# Nanobody edits against a Sphaerotilaceae carboxypeptidase regulatory-like domain-containing protein

Target sequence: MELQLLRADGSPAADALVSLSDAPVPMPDLAAVADAAGRVSLELPPLPGRFVFNVWLDGRSHELPCHLATPVDRLVLRLPG

Starting nanobody, numbered sequentially rather than by an antibody scheme: QVKLQESGGGLVQPGESLTLSCAVSVRLSSIHVNGWYRQAPGKQREMVASILSSGRTTYLDSVKGRFTVSRDNTKNTVKLQMNSLKPEDTAIYYCNAIRNYRGQLVDYWGQGTQVTVSS

Here is the predicted structure of the unmutated complex.
């Protein structure tokens, strides 16, 4: 699954550190840094359910719960302002 | 538990240089982001420099071109080279590390080292 990370203003959240703290099934520790376009590839299970992402950017941490009704190839996460 | 210990602070004249070092108690390969922050009297702590595990760096605008952050994986240290120091750089400097621990992004901080640039 590819993540597209956006700042509150909609611009790419380049260099954000993303981790996964909860998923529908047990997962190994997953963390990655977004590229200049704000994109991250994570090996997530192709399952519906609750995922919780943690994002660090510019000295601030954010917790982003996400509920997937169906498996997706790409997920957009927008940081709050 | 990650422990960070800063060293290299001191009193210098304007225009002089200092190198801050941060010893890290775990392998740097387990640390995603290292940072240097500073706090001047009566001010809030501000990020001065950060370095990603990829080697990409970010700097506070007022220190760009004067300060350089680096990681030495063999010595397990993070350094801040501070050149052309100014009185406004006077502050306590803190080393920071961010690691993913069981899905949580955890910040670790050192005790700080004083840098004083005489006016």
């Amino acid at each position: 699954m590819e993540l597209q990370l956006l700042r509150a203003d909609g611009s790419p959240a380049a260099d954000a550190l993303v981790s996964l703290s909860d998923a529908p099934v047990p997962m190994p520790d997953l963390a990655a840094v977004a590229d200049a376009a704000g994109r991250v590839s994570l090996e997530l299970p192709p399952l519906p359910g609750r995922f919780v992402f943690n994002v660090w950017l510019d000295g601030r941490s954010h917790e982003l719960p996400c509920h997937l009704a169906t498996p997706v190839d790409r997920l957009v996460l927008r940081l709050p302002g | 538990q990650v422990k960070l210990q800063e060293s290299g602070g001191g009193l210098v004249q304007p225009g002089e240089s200092l190198t801050l070092s941060c010893a890290v108690s775990v392998r740097l390969s387990s640390i995603h982001v290292n940072g240097w922050y500073r706090q001047a009297p009566g001010k809030q702590r501000e990020m001065v420099a950060s370095i990603l595990s990829s080697g990409r760096t970010t700097y506070l605008d007022s220190v760009k071109g004067r300060f350089t952050v680096s990681r030495d994986n063999t010595k397990n240290t993070v350094k801040l080279q501070m050149n052309s120091l100014k009185p406004e750089d006077t502050a306590i400097y803190y080393c920071n590390a961010i690691r993913n621990y069981r899905g949580q992004l955890v910040d670790y901080w050192g005790q700080g080292t004083q840098v004083t640039v005489s006016s």

All complexes here are computer models, and all binding outcomes are predicted from them rather than measured.

## L to Q at position 52 and G to Y at position 103

This candidate is inferior by the score to the starting design, which remains the parent sequence. The edits make a CDR2 side chain polar and replace a flexible CDR3 glycine with a bulky ring. Neither design docks reliably, so contacts cannot explain the loss.

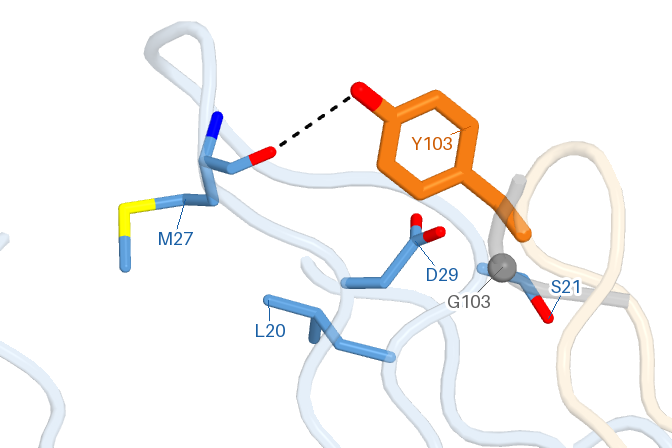
G to Y at position 103, with the old residue in gray, the new one in orange and target L20, S21, M27 and D29 in blue. In every panel, a dashed line is a polar contact in that particular model; the text goes by what most predictions agree on, which may be fewer bonds.

## V to F at position 33 and R to H at position 102

The pair is inferior by the score and is dropped. It enlarges a hydrophobic CDR1 residue and largely removes a positive charge from CDR3. The binder's placement is still uncertain, leaving the cause open.

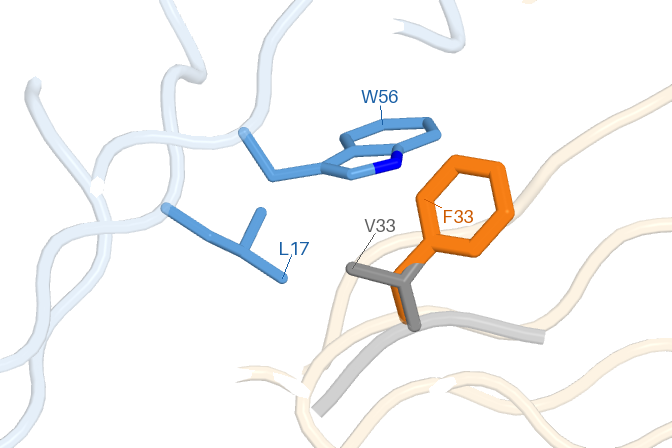
V to F at binder position 33, shown with target L17 and W56.

## S to T at position 54

By the score, this candidate is superior, and it becomes the parent sequence. The binder now has a credible placement, with T54 in CDR2 resting against target V33. Threonine keeps the hydroxyl and adds a methyl group, which plausibly suits that nonpolar strand residue.

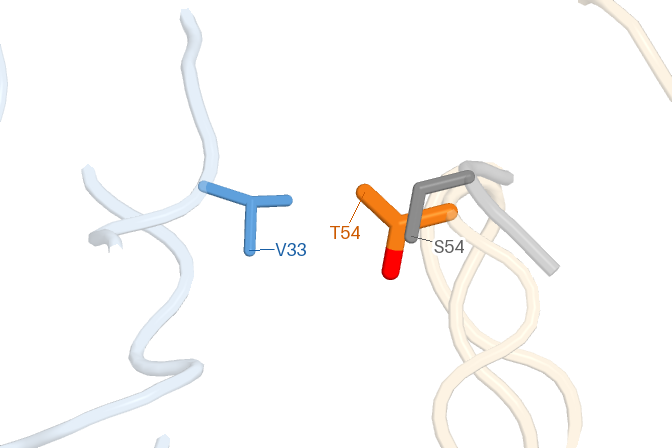
S to T at position 54, beside target V33.

## H to S at position 32 and N to S at position 100

The two serines are inferior by the score and are not kept. In CDR1, residue 32 contacts target L17 before and after. In CDR3, N100 sits against target A31, whereas S100 only grazes target S19, D29, L30 and A31. Smaller side chains may fill the interface less well, though either edit could be responsible.

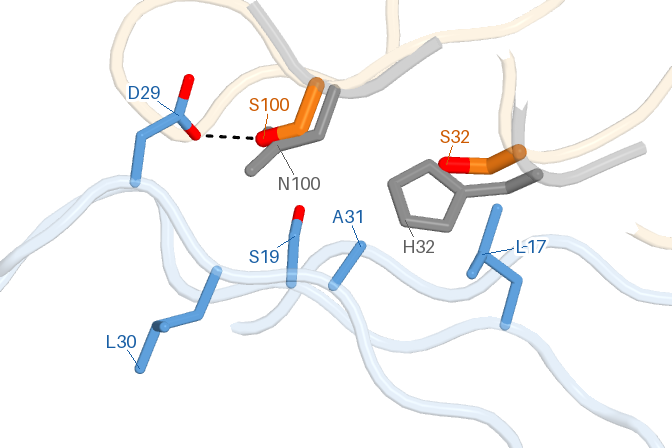
H to S at position 32 and N to S at position 100, with target L17, S19, D29, L30 and A31.

## N to D at position 100 and L to I at position 105

This candidate is far inferior by the score, so the parent sequence stands. In the parent's CDR3, N100 meets target A31 and L105 covers target L17, S19, N54, V55 and W56. After the edits, no dependable binding mode remains. A new negative charge near target D29 or a poorly fitting beta branch at 105 could be the reason.

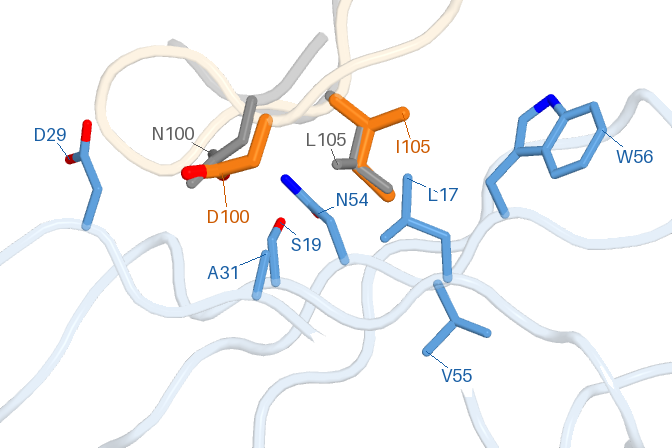
N to D at position 100 and L to I at position 105, with target residues including L17, D29, A31 and W56.

## N to V at position 100 and L to F at position 105

These edits are superior by the score and both carry forward. V100 keeps target A31 and adds target S19, while F105 keeps all of leucine's partners and reaches target S61. Elsewhere, binder H32 gains contact with target A31, and the binder's G103 backbone hydrogen-bonds to target D29. Fuller nonpolar coverage of the target's strands is a likely explanation, with the credit belonging to the pair.

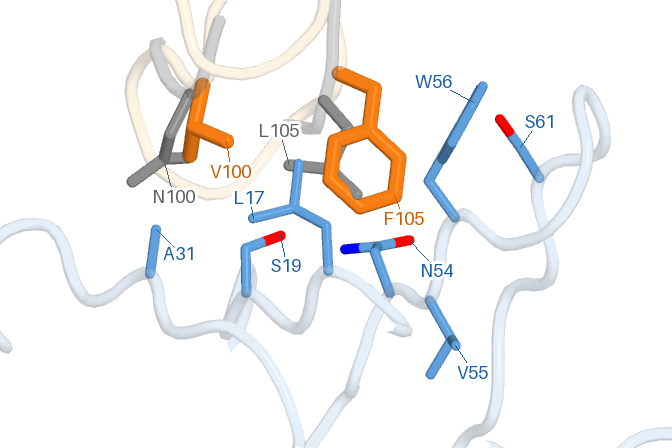
N to V at position 100 and L to F at position 105, with target residues including S19, A31, W56 and S61.

## I to L at position 98 and Q to N at position 104

The candidate is superior by the score and replaces the parent sequence. Both edits lie in CDR3. L98 leans on target W56 as isoleucine does, while N104 trades glutamine's packing against target S21 for glancing contact with target S19, S21 and N54. Binder H32 also loses target A31. These contacts do not explain the gain.

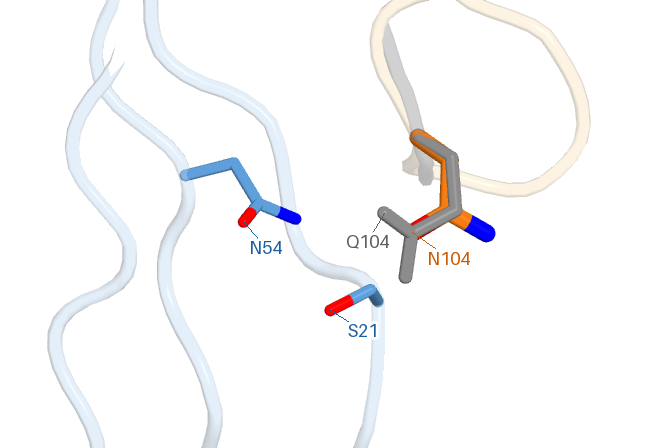
Q to N at position 104, near target S21 and N54.

## G to F at position 103

Phenylalanine here is far inferior by the score, and glycine stays. The G103 backbone hydrogen-bonds to target S19, D29 and N54. F103 keeps only the D29 bond and lies against target S21, M27, P28 and D29, while binder H32 regains target A31. The added packing apparently cannot replace the lost bonds. Glycine probably lets this part of CDR3 bend or approach the target in a way a bulky residue cannot.

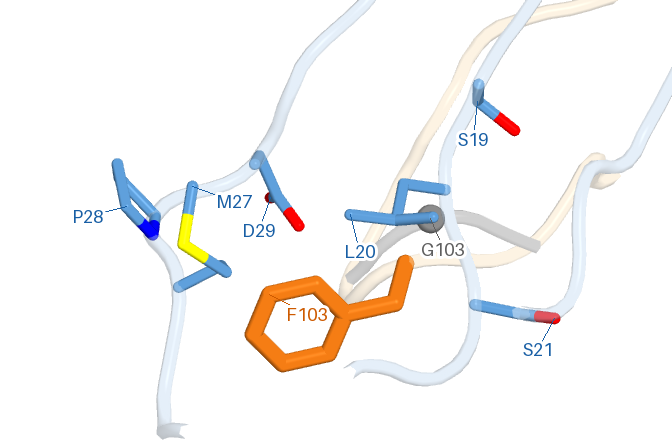
G to F at position 103, with target S19, L20, S21, M27, P28 and D29.

## F to H at position 105

This edit is inferior by the score and is set aside. F105 contacts target L17, N54, V55, W56 and S61. H105 retains all but L17 and forms hydrogen bonds to target S19 and S61, while binder L52 picks up target W56. The result suggests that a nonpolar ring reaching L17 is worth more here than new polar bonds.

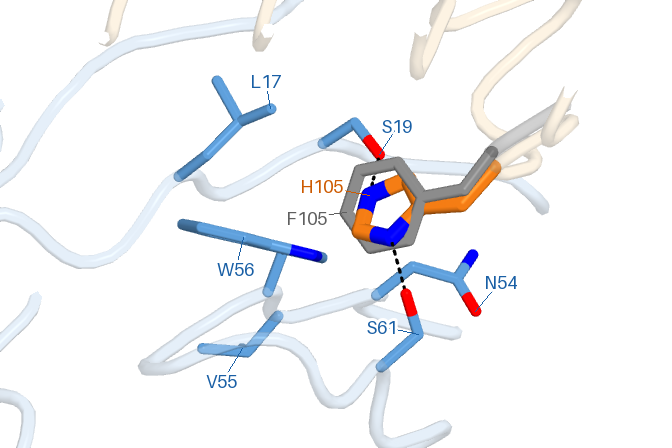
F to H at position 105, among target L17, S19, N54, V55, W56 and S61.

## L to G at position 98 and F to L at position 105

By the score, the pair is far inferior, and the parent sequence is unchanged. G98 gives up leucine's contact with target W56 and finds no lasting partner. L105 keeps only target W56 out of phenylalanine's broad footprint. Binder N104 gains a hydrogen bond to target N54, but thinning the hydrophobic surface at two sites seems to cost much more.

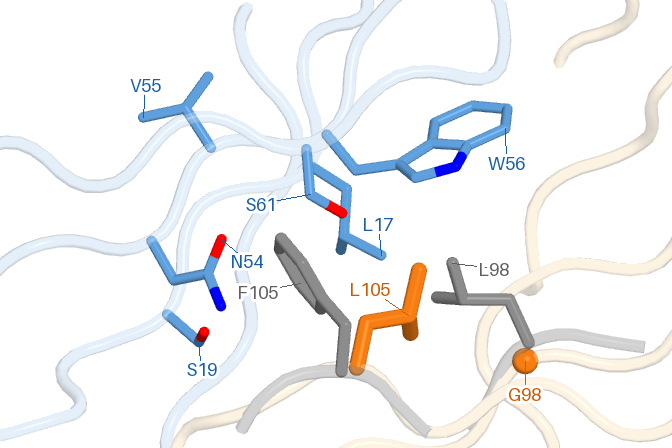
L to G at position 98 and F to L at position 105, with target residues including L17, N54 and W56.

## S to N at position 50 and F to V at position 105

This candidate is far inferior by the score and is discarded. In the parent sequence, S50 in CDR2 just brushes target W56, while F105 spans target L17 and the strand around W56. The edited binder cannot be placed with confidence. Valine may be too short for that span, although asparagine at 50 could also interfere.

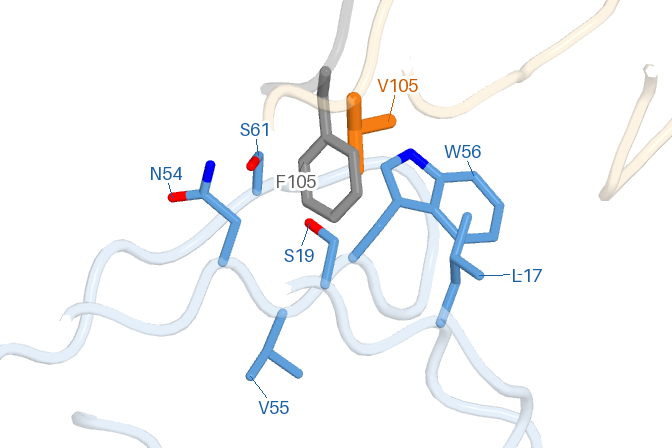
F to V at position 105, with target L17, S19, N54, V55, W56 and S61.

## T to S at position 58 and V to I at position 106

The pair is superior by the score and enters the parent sequence. In CDR2, T58 makes only faint contact with target D58, whereas S58 hydrogen-bonds to it. Without the methyl group, the hydroxyl may turn more freely toward the aspartate. CDR3 residue 106 has no consistent target contact in either form, but an indirect contribution remains possible.

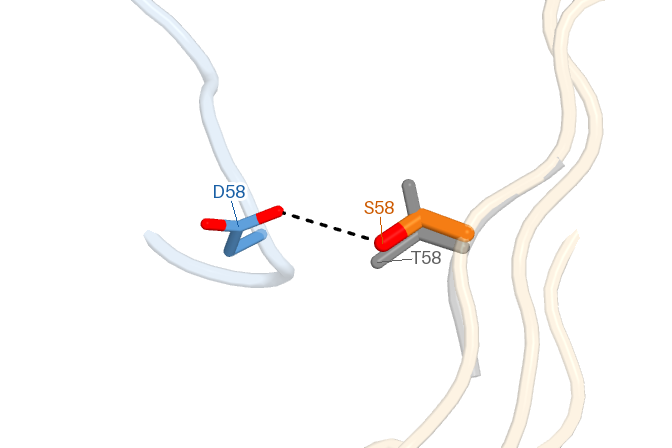
T to S at binder position 58, beside target D58.

## S to A at position 50 and G to P at position 103

These edits are far inferior by the score, and neither is retained. In the parent sequence, S50 now rests on target W56 and the G103 backbone bonds to target S19 and N54. The candidate has no trustworthy docked arrangement. Proline restricts the backbone and lacks an amide hydrogen, making it a plausible cause, but its effect is not separated from the lost hydroxyl at 50.

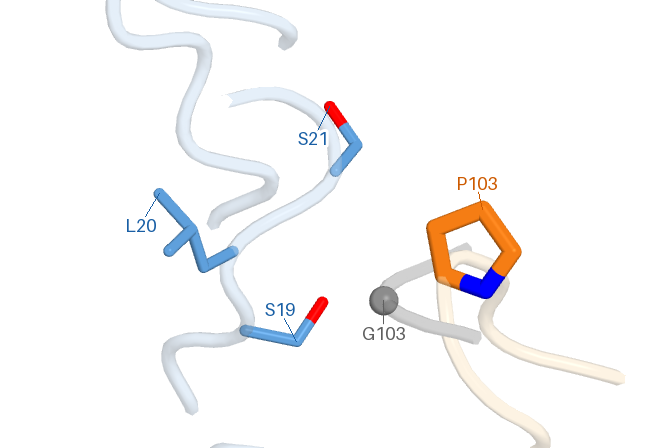
G to P at position 103, near target S19, L20 and S21.

## V to A at position 33 and L to E at position 98

The candidate is far inferior by the score and goes no further. Both binder positions still touch target W56, and E98 adds a hydrogen bond to it. Binder L52 gains target V33, and binder G103 gains a backbone bond to target D29. However, binder H32 loses target L17, and framework M47 loses target W56 and G59. A smaller side chain and a partly buried charge may together unsettle the hydrophobic cluster around the tryptophan.

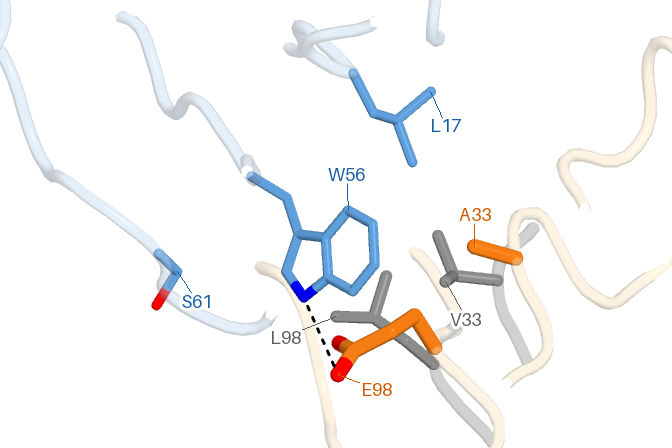
V to A at position 33 and L to E at position 98, with target L17, W56 and S61.

## F to Q at position 105

Glutamine is inferior by the score, so F105 remains. Q105 hydrogen-bonds to the backbone of target L17, N54 and W56, and also to target S19 and S61. Of the ring's packing partners, only target N54 survives, and binder S58 loses its bond to target D58. As with histidine, polar bonds seem a poor exchange for nonpolar coverage, perhaps because polar groups must shed water to make them.

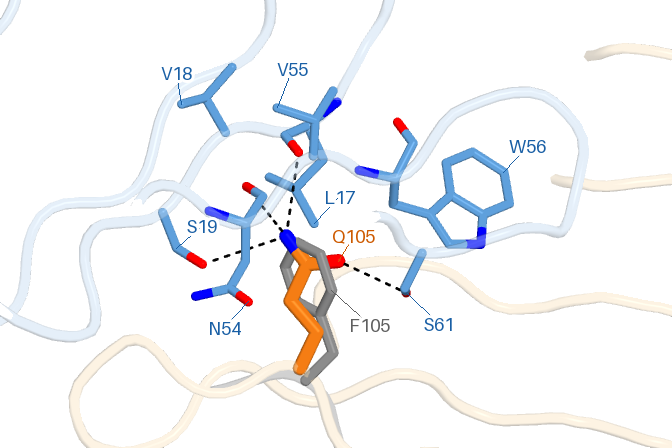
F to Q at position 105, with target residues including L17, S19, N54, W56 and S61.

## R to K at position 56 and F to P at position 105

By the score, this pair is inferior, and the parent sequence is kept. K56 in CDR2 preserves arginine's packing and salt bridge with target D15, while P105 retains only target N54. Binder V100 gains target S19 and binder G103 gains a backbone bond to target D29, but the bond from binder S58 to target D58 disappears. The reduced footprint at 105 is the likelier cause, although neither edit is tested alone.

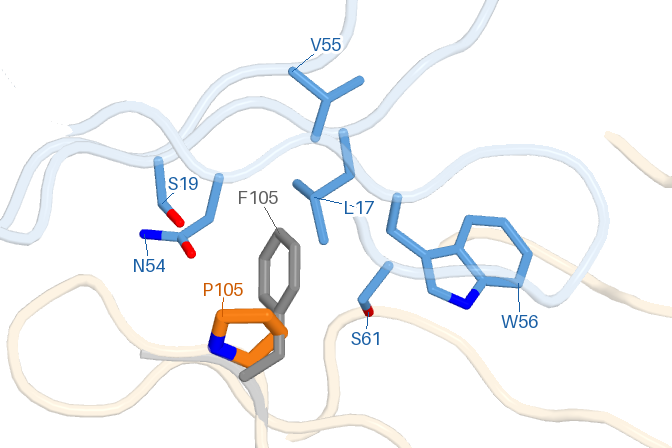
F to P at position 105, with target L17, S19, N54, V55, W56 and S61.

## The resulting design and what the target favors

The best design is the candidate that introduces S58 and I106, and it also carries T54, L98, V100, N104 and F105. It is far superior to the starting design by the score, and its predicted interface is confident.

Final sequence: QVKLQESGGGLVQPGESLTLSCAVSVRLSSIHVNGWYRQAPGKQREMVASILSTGRTSYLDSVKGRFTVSRDNTKNTVKLQMNSLKPEDTAIYYCNALRVYRGNFIDYWGQGTQVTVSS

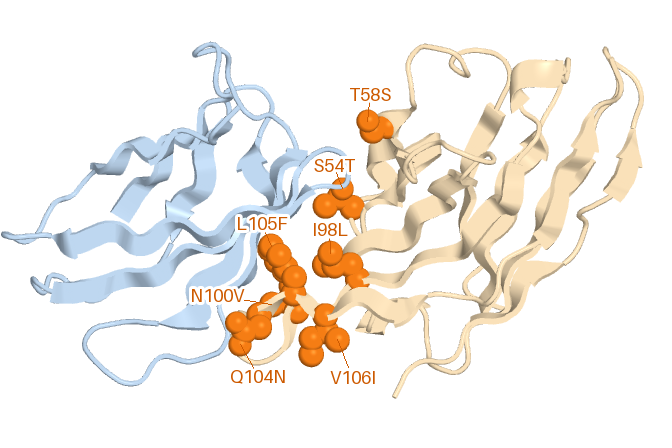
The whole final complex, with the target in pale blue, the binder in pale orange and side chains that differ from the start as orange spheres.

The predictions favor a mostly nonpolar surround for target W56, supplied by binder V33, M47, S50, L52, L98 and F105. Phenylalanine is the preferred residue among those tried at 105, where it also reaches target L17, N54, V55 and S61. At 103, the models favor glycine, whose backbone bonds to target S19 and N54, next to a backbone bond from binder R102 to target D29.

Around this center, binder T54 against target V33 is the one gain traced to a single edit. Binder H32, V100 and framework Y37 cover target L17, A31 and G59, respectively. The acidic target residues D15 and D58 are met by a positive side chain at binder 56 and a small hydroxyl at binder 58.

The predictions argue most directly against bulk at 103 and polar replacements at 105, even those that add hydrogen bonds. Paired edits also suggest avoiding proline at 103, smaller side chains at 98 or 105, and negative charge at 98 or 100.